Designing a minibinder against a bacterial DUF4878 domain-containing protein

The surface our binder covers has three parts: a helical stretch that mixes charged and greasy side chains, a neighbouring loop, and a set of strands with exposed backbone and an aromatic ring. It belongs to a bacterial DUF4878 domain-containing protein, and we approach it with a minibinder of 88 residues.

Here is the target: MRNPHSLCTLALTLLLLGLTACQRDAHSARGIAERFLDAHYVDINLPAAKAYCTGLALSRVEAEIRLTTGQQIDESTRKPQVHYRLLEENKRGEHSASFIYEATISVEGAEQFTKKVLLTLRQGAEGWRVANYSEFE

And here is the starting binder: DEEDEEDDDGDILKSFTIKLKGGKRVEINVVLPKKEEYKGKLIVRFRIYDPEGNVRRLRMIVPAKPEDITNSSLTLLFAIFLSKELLQ

Predicted starting complex, target first:
């Protein structure tokens, strides 16, 4: 015979597991990819974007930081609106994934334009990181 | 005459053009400069054309090598340009 407190405890435990699963999605390969896109494209916060990078992506973000030295963008700066959507996801192996996104960049008073972005991610000891990013089309 | 003509800046490495509302357009050029004072630097050149043929010119001098310039760096430079010149 089931104890009513046992059923409530089980239900609460299942709810907490669901909340944990939602938070864990932010650390998945796709979660890290989208955190990078948010930092790099949406926020134009290259130091923050750098934290998600390894390998060639790290070198690219460092070059972008040099290219933009003296160009201050902060949270009070109005920026172009950037929206992205996933076009393609490929699992390449147990610790490797790739994604193609379409980023649409728009601003009041200008035509919008799009870029396709290929992200390659690798899972290391500290989790998923963007190993490369490149634009095409 | 004191000449800062863009034809003398150097070789164009990459270009990017975006149309704006009202018949305006923006051209971005990344230039490898010839002048010694710009050694180790690149020129990022913006030209804003209006529909009547007027041109507004802006330049940034950046510490970069030609190999640092990618499609993503052009998108970034354009987004910064929009932020600073059109949205303020």
């Amino acid at each position: 015979m089931r104890n009513p407190h046992s059923l409530c405890t089980l239900a609460l435990t299942l709810l907490l597991l669901g909340l944990t699963a939602c938070q864990r999605d932010a650390h998945s390969a796709r979660g890290i990819a989208e955190r990078f896109l948010d930092a790099h494209y949406v926020d134009i916060n290259l130091p923050a974007a750098k934290a998600y990078c390894t390998g060639l992506a790290l070198s690219r973000v460092e070059a972008e930081i040099r290219l933009t030295t003296g160009q201050q963008i902060d949270e009070s700066t109005r920026k172009p609106q950037v929206h992205y959507r996933l076009l393609e996801e490929n699992k390449r192996g147990e610790h490797s994934a790739s994604f193609i996104y379409e980023a649409t960049i728009s601003v009041e008073g200008a035509e919008q334009f799009t870029k396709k972005v290929l992200l390659t991610l690798r899972q290391g000891a500290e989790g998923w990181r963007v190993a490369n990013y490149s634009e095409f089309e | 005459d004191e000449e800062d003509e863009e034809d003398d800046d150097g070789d164009i490495l990459k270009s990017f053009t975006i149309k704006l509302k009202g018949g305006k357009r923006v051209e971005i050029n990344v230039v490898l400069p010839k002048k010694e004072e710009y050694k180790g630097k690149l020129i990022v050149r913006f030209r804003i054309y209006d529909p009547e043929g007027n041109v507004r010119r802006l330049r940034m001098i950046v510490p970069a090598k030609p190999e640092d310039i990618t499609n993503s760096s052009l998108t970034l430079l354009f987004a910064i340009f929009l932020s600073k010149e059109l949205l303020q």

Every structure and every effect on binding here is a computed prediction, and none is a measurement.

At the outset, the binder's second helix does much of the touching. Its Leu76 rests against the target's Leu46, Glu64 and Thr68, while its Ser72 and Thr75 hydrogen bond to the target's Glu64 and Glu135, respectively. The binder's first strand lies beside the target's Phe113. Each design is made from the current lead and compared with it, and for now the lead is this starting binder.

We begin with Pro63Trp, in the binder's fourth strand, which gives a poorer predicted binder. Proline only grazes the target's Arg66, and the much larger tryptophan does no more. Meanwhile the binder's Phe16 leaves the target's Phe113 and Lys115, and its Asn71 loses a hydrogen bond to the backbone of the target's Glu135. The replacement seems to disturb the fit while adding nothing, so proline stays.

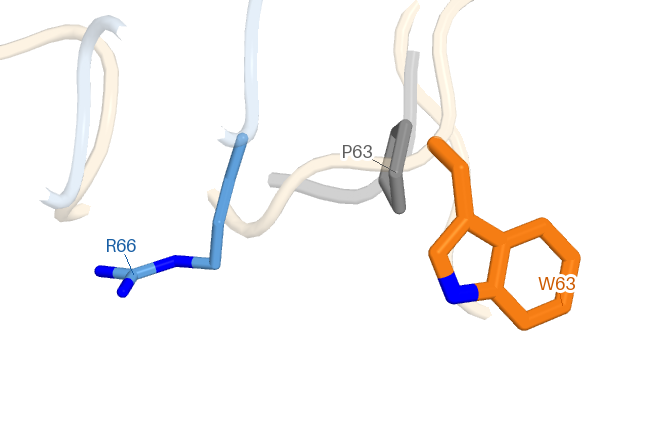
Pro63Trp beside the target's Arg66, with the old side chain in gray, the new one in orange and the target in blue. Here and below, any dashes link polar atoms that lie close in one sampled model; the discussion ignores those that don't recur across predictions.

Ile18Tyr, in the first strand, scores level with the current lead. Both side chains lie against the target's Phe113. A branched hydrocarbon apparently covers that ring as usefully as another aromatic does, and we keep isoleucine.

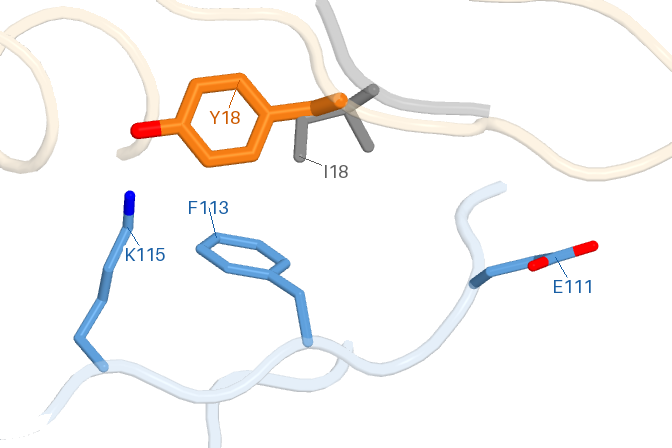
Ile18Tyr with the target's Glu111, Phe113 and Lys115.

In the second helix, Ala79Ile is predicted to be tolerated. Alanine scarcely reaches the target's Ile44 and Pro80, whereas isoleucine meets its Pro80, Ile105 and Phe113. The binder's first strand also trades some contacts for others. Filling a hydrophobic space often helps, but here the extra contact brings no net gain, and alanine remains.

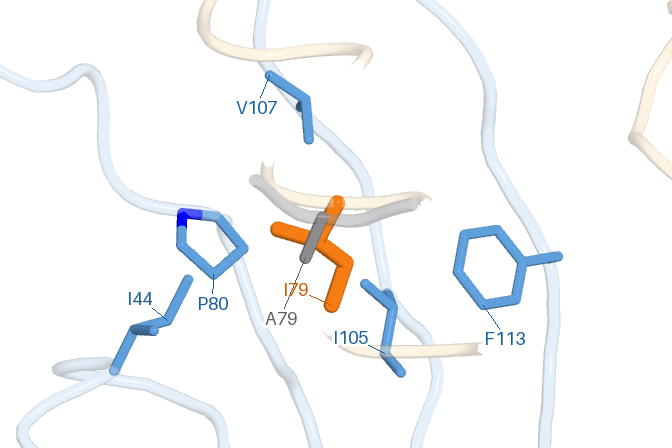
Ala79Ile among the target's Ile44, Pro80, Ile105, Val107 and Phe113.

Leu87Asn, at the end of that helix, gives a better predicted binder. Leucine lies across the target's Arg78, Lys79, Pro80 and Val107. Asparagine keeps only Arg78 as a partner, but adds a hydrogen bond to its backbone, and an amide may suit the exposed backbone of a loop better than a hydrocarbon does.

Farther away, the binder's Leu20 moves from the target's Ala110 onto Phe113, and its Lys21 pairs backbone to backbone with the target's Gln112. The binder's Phe16 loses its hold on the target's Phe113 and Lys115. Similar moves accompany Ala79Ile without any benefit, so they probably do not explain the gain by themselves. This design becomes the current lead.

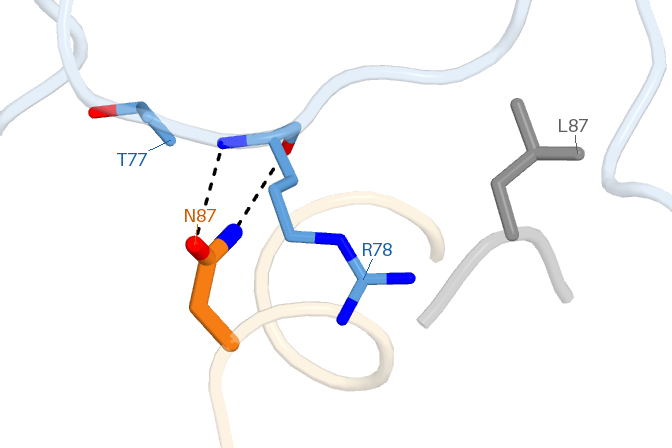
Leu87Asn near the target's Thr77 and Arg78, with the earlier binder superimposed on the new pose.

Next is Thr75Asn, also in the second helix, and it scores far below the current lead. Threonine touches the target's Phe113 and hydrogen bonds to its Glu135. Asparagine keeps that bond but leans on the target's Lys115 instead of the ring. The binder also loses the salt bridge from its Asp68 to the target's Arg66, and the hydrogen bond made by its Asn71. Threonine may fit because it offers a hydroxyl and a methyl group in one compact side chain. We keep it.

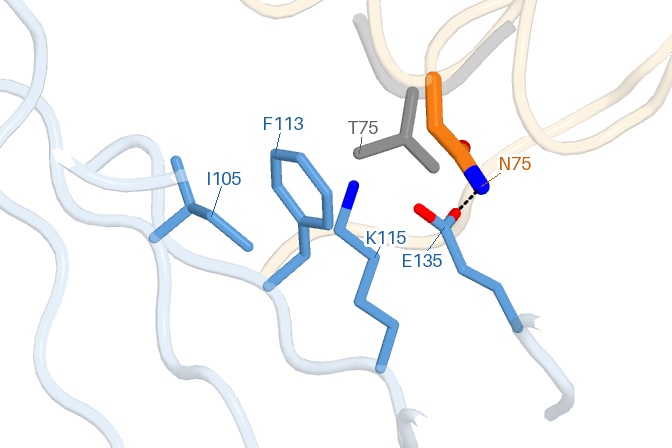
Thr75Asn with the target's Ile105, Phe113, Lys115 and Glu135.

Back in the first strand, Phe16Met is predicted to be advantageous. In the current lead this phenylalanine has no consistent partner, while methionine settles against the target's Lys115. A flexible, unbranched side chain can plausibly follow the hydrocarbon stem of a lysine where a rigid ring cannot. We carry Met16 forward together with Asn87.

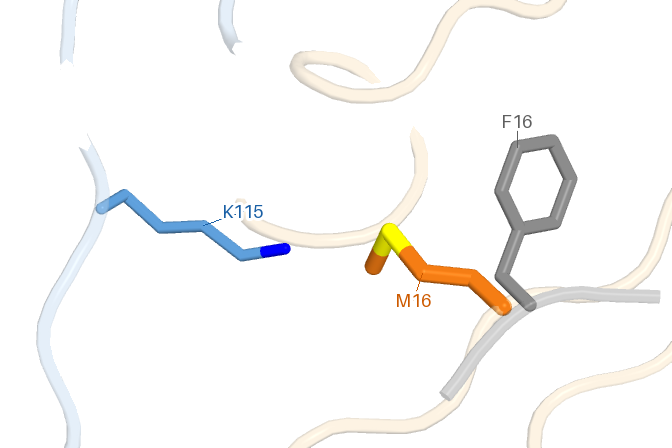
Phe16Met beside the target's Lys115.

Along the same strand, Lys19Pro makes a much poorer predicted binder. Lysine only brushes the target's Gln112 and Phe113. Proline contacts the target's Glu111 and forms a backbone hydrogen bond with it, but the binder's Met16 leaves the target's Lys115, and its Leu20 slips from the target's Glu111 and Phe113 to Ala110. Proline restricts the backbone and lacks an amide hydrogen, which may force a less favorable alignment of the strand. Lysine stays.

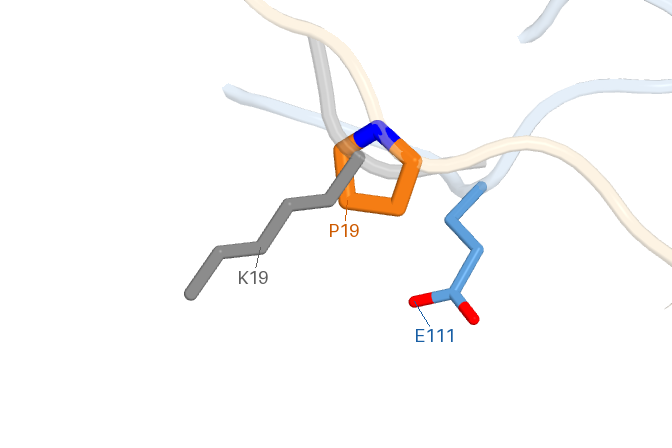
Lys19Pro and the target's Glu111, with the earlier binder superimposed on the new pose.

Asp68Leu, in the loop before the second helix, is predicted to be severely damaging. Aspartate sits against the target's Ala63 and forms the salt bridge with its Arg66. Leucine touches the target's Ser59 and Ala63 but has no charge to offer the arginine, and the binder's Met16 and Leu20 slip as in the previous design. The lost charge pair is a likely contributor, and we retain aspartate.

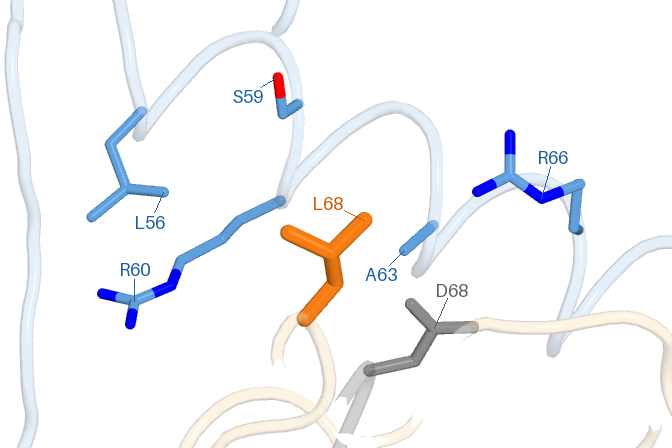
Asp68Leu facing the target's Leu56, Ser59, Arg60, Ala63 and Arg66.

With Ser83Asn, in the second helix, the design scores below the current lead. Serine already hydrogen bonds to the backbone of the target's Arg78. Asparagine does the same and touches that residue more fully, yet the binder's Met16 and Leu20 again lose their partners. Perhaps the longer side chain makes the same bond only by nudging the binder out of place. The lead is unchanged.

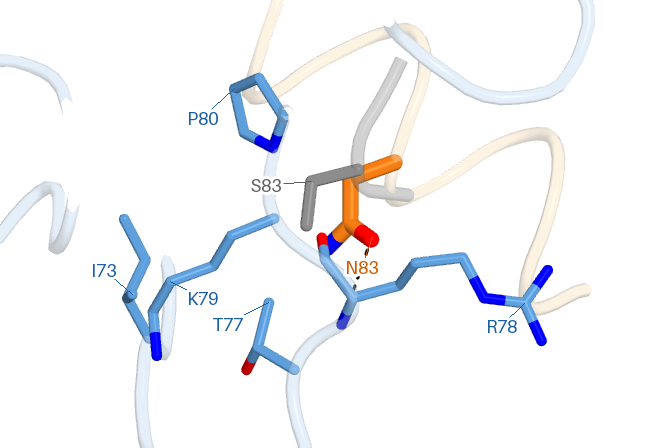
Ser83Asn with the target's Ile73, Thr77, Arg78, Lys79 and Pro80.

One turn along, Leu86Ile is a poorer predicted binder. Leucine contacts the target's Arg78, Lys79 and Val107, and its own backbone hydrogen bonds to that arginine. Isoleucine holds only the valine, and the binder's first strand slips too. The two residues are isomers, so shape is the likely issue: branching next to the backbone seems to put the target's loop out of reach. We keep leucine.

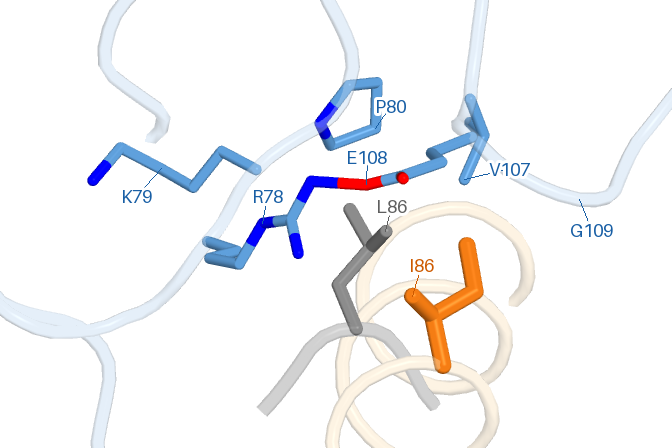
Leu86Ile near the target's Arg78, Lys79, Pro80 and Val107.

Leu77Phe, in the middle of the helix, scores far below the current lead. Either side chain rests on the target's Leu67, so the local contacts do not explain the drop. The binder's Met16 and Leu20 are displaced once more, which may mean that accommodating the ring has a cost elsewhere. Leucine remains.

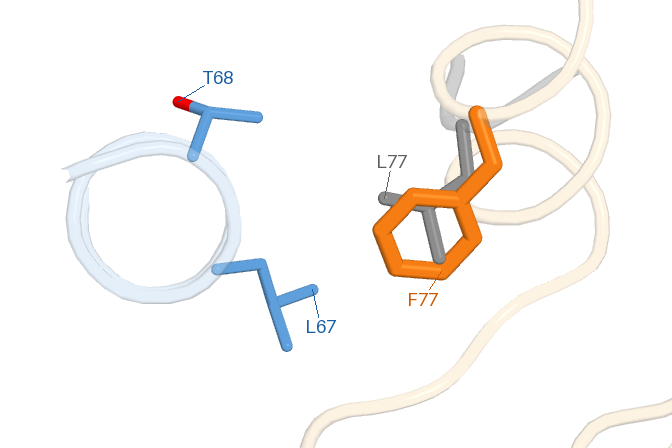
Leu77Phe beside the target's Leu67 and Thr68.

Near the start of the helix, Asn71Asp leaves predicted binding about where it is. Asparagine hydrogen bonds to the backbone of the target's Glu135, while aspartate, which has no side-chain donor, only skims that residue. This particular bond appears dispensable, but with nothing gained we stay with asparagine.

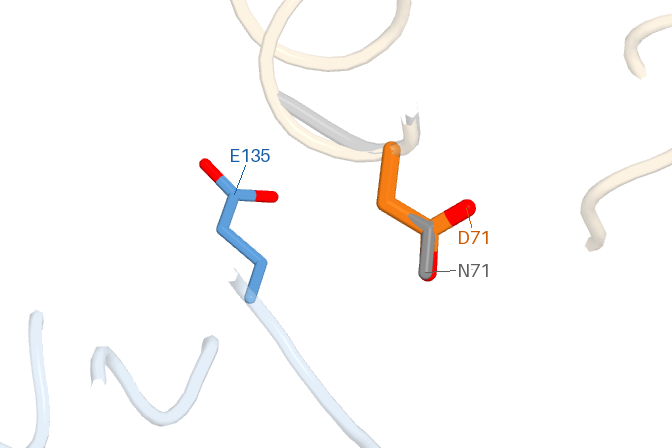
Asn71Asp beside the target's Glu135.

Ala79Leu returns to a helix position we have seen, and is predicted to be tolerated. Leucine reaches the target's Pro80 and Ile105, where alanine makes little contact. The binder's Ile18 picks up the target's Lys115, while its Thr75 loses the target's Phe113. As with isoleucine, there seems to be room but no reward for filling it, so alanine stays.

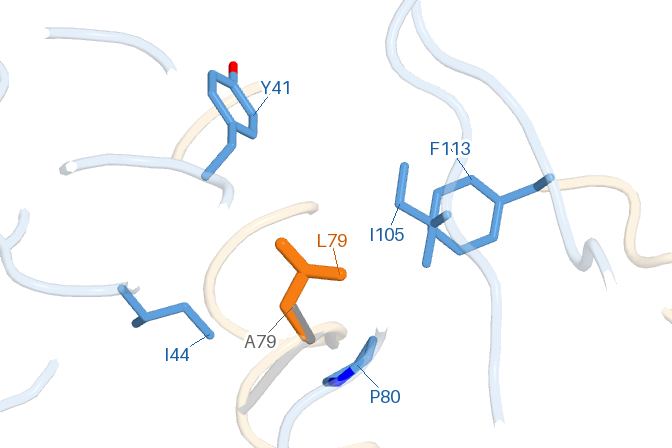
Ala79Leu among the target's Tyr41, Ile44, Pro80, Ile105 and Phe113.

Ser73Trp, in the same helix, yields a much poorer predicted binder. Serine lightly touches the target's Glu64 and Leu67. Tryptophan presses on both, hydrogen bonds to the target's Thr68, and bonds through its backbone to that glutamate. But the whole binder shifts, its Leu20 leaves the target's Phe113, and its Lys21 loses the backbone pairing with the target's Gln112. The bulky ring probably wins local contacts at the expense of the overall fit, and we keep serine.

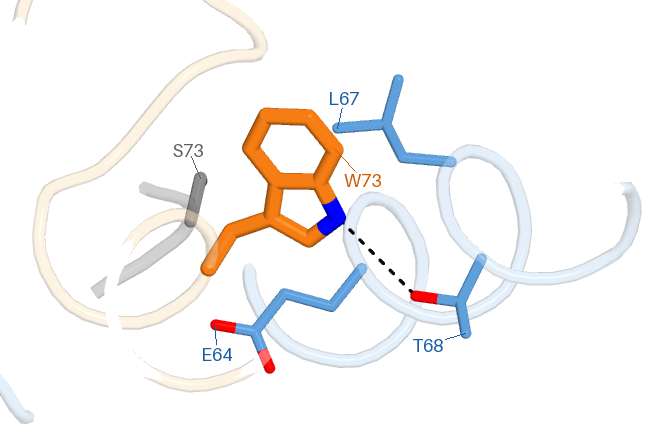
Ser73Trp with the target's Glu64, Leu67 and Thr68.

Asp8Val, in the acidic loop near the binder's amino terminus, scores on a par with the current lead. Neither residue makes lasting contact with the target, which presumably explains why removing a charge matters so little here. The replacement is not carried forward.

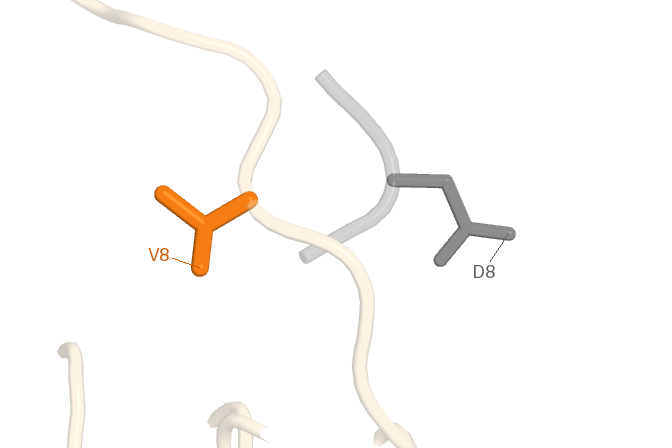
Asp8Val, with the earlier binder superimposed on the new pose and no target residue near enough to draw.

Thr75Tyr, back in the second helix, is predicted to be strongly damaging. Tyrosine reaches the target's Tyr41 and Ile105 and hydrogen bonds to the backbone of the former, but abandons threonine's partners on the target, Phe113 and Glu135. The binder's Met16 and Leu20 lose contacts as well. Both replacements at this position give up Phe113, supporting the idea that threonine matters because it serves the ring and the carboxylate at once. It stays.

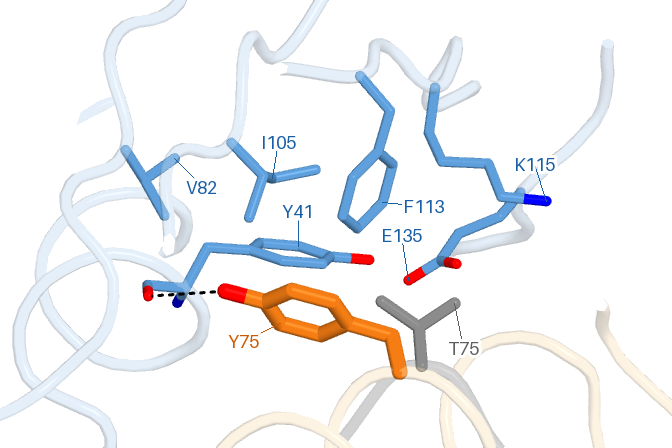
Thr75Tyr among the target's Tyr41, Ile105, Phe113, Lys115 and Glu135.

Asn87Leu restores the original residue at the helix's end, now with Met16 present, and scores below the current lead. Leucine touches the target's Arg78 and Glu108, but the hydrogen bond to the arginine's backbone is gone. The binder changes position, and its Met16 and Leu20 lose their partners. The comparison thus favors asparagine in both directions, and we keep it.

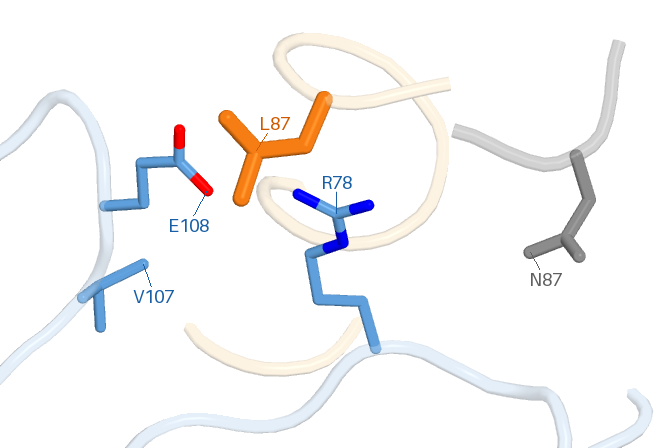
Asn87Leu near the target's Arg78, Val107 and Glu108, with the earlier binder superimposed on the new pose.

The best design overall is therefore Phe16Met + Leu87Asn. It is a far better predicted binder than the start, and its interface is modelled with confidence.

Its sequence is: DEEDEEDDDGDILKSMTIKLKGGKRVEINVVLPKKEEYKGKLIVRFRIYDPEGNVRRLRMIVPAKPEDITNSSLTLLFAIFLSKELNQ

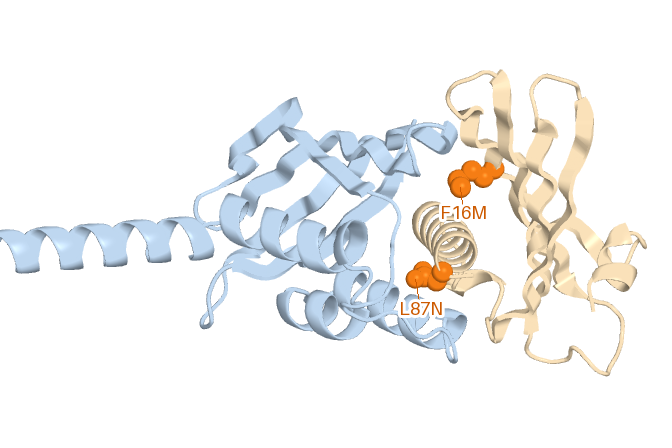
The final complex, with the target in pale blue, the binder in pale orange, and the Phe16Met + Leu87Asn side chains as orange spheres.

So what does this target want? Against its helical stretch, the predictions favor a negative charge at binder position 68 to meet the target's Arg66. They favor serine over tryptophan at 73, and leucine over phenylalanine at 77, beside the target's Leu67. The binder's Ser72, Leu76, Phe78, Ile80, Leu82 and Lys84 also carry the modelled interface, although no replacement tests them.

Along the target's loop, they favor hydrogen bonds to the backbone of Arg78, from a small serine at binder position 83 and an asparagine at 87, with leucine at 86 spanning the loop and the target's Val107. At the target's strands, they favor a compact threonine at binder position 75 between the target's Phe113 and Glu135, a flexible methionine at 16 against its Lys115, and hydrophobic cover for its Phe113 from positions 18 and 20.

Binder positions 8, 18, 71 and 79 accept the replacements tried, without predicted gain. The things to avoid, by these predictions, are proline at 19, loss of the charge at 68, and large aromatics at 63, 73, 75 and 77. Above all, be wary of a new local contact that comes with the binder's first strand sliding off the target's Phe113 and Lys115.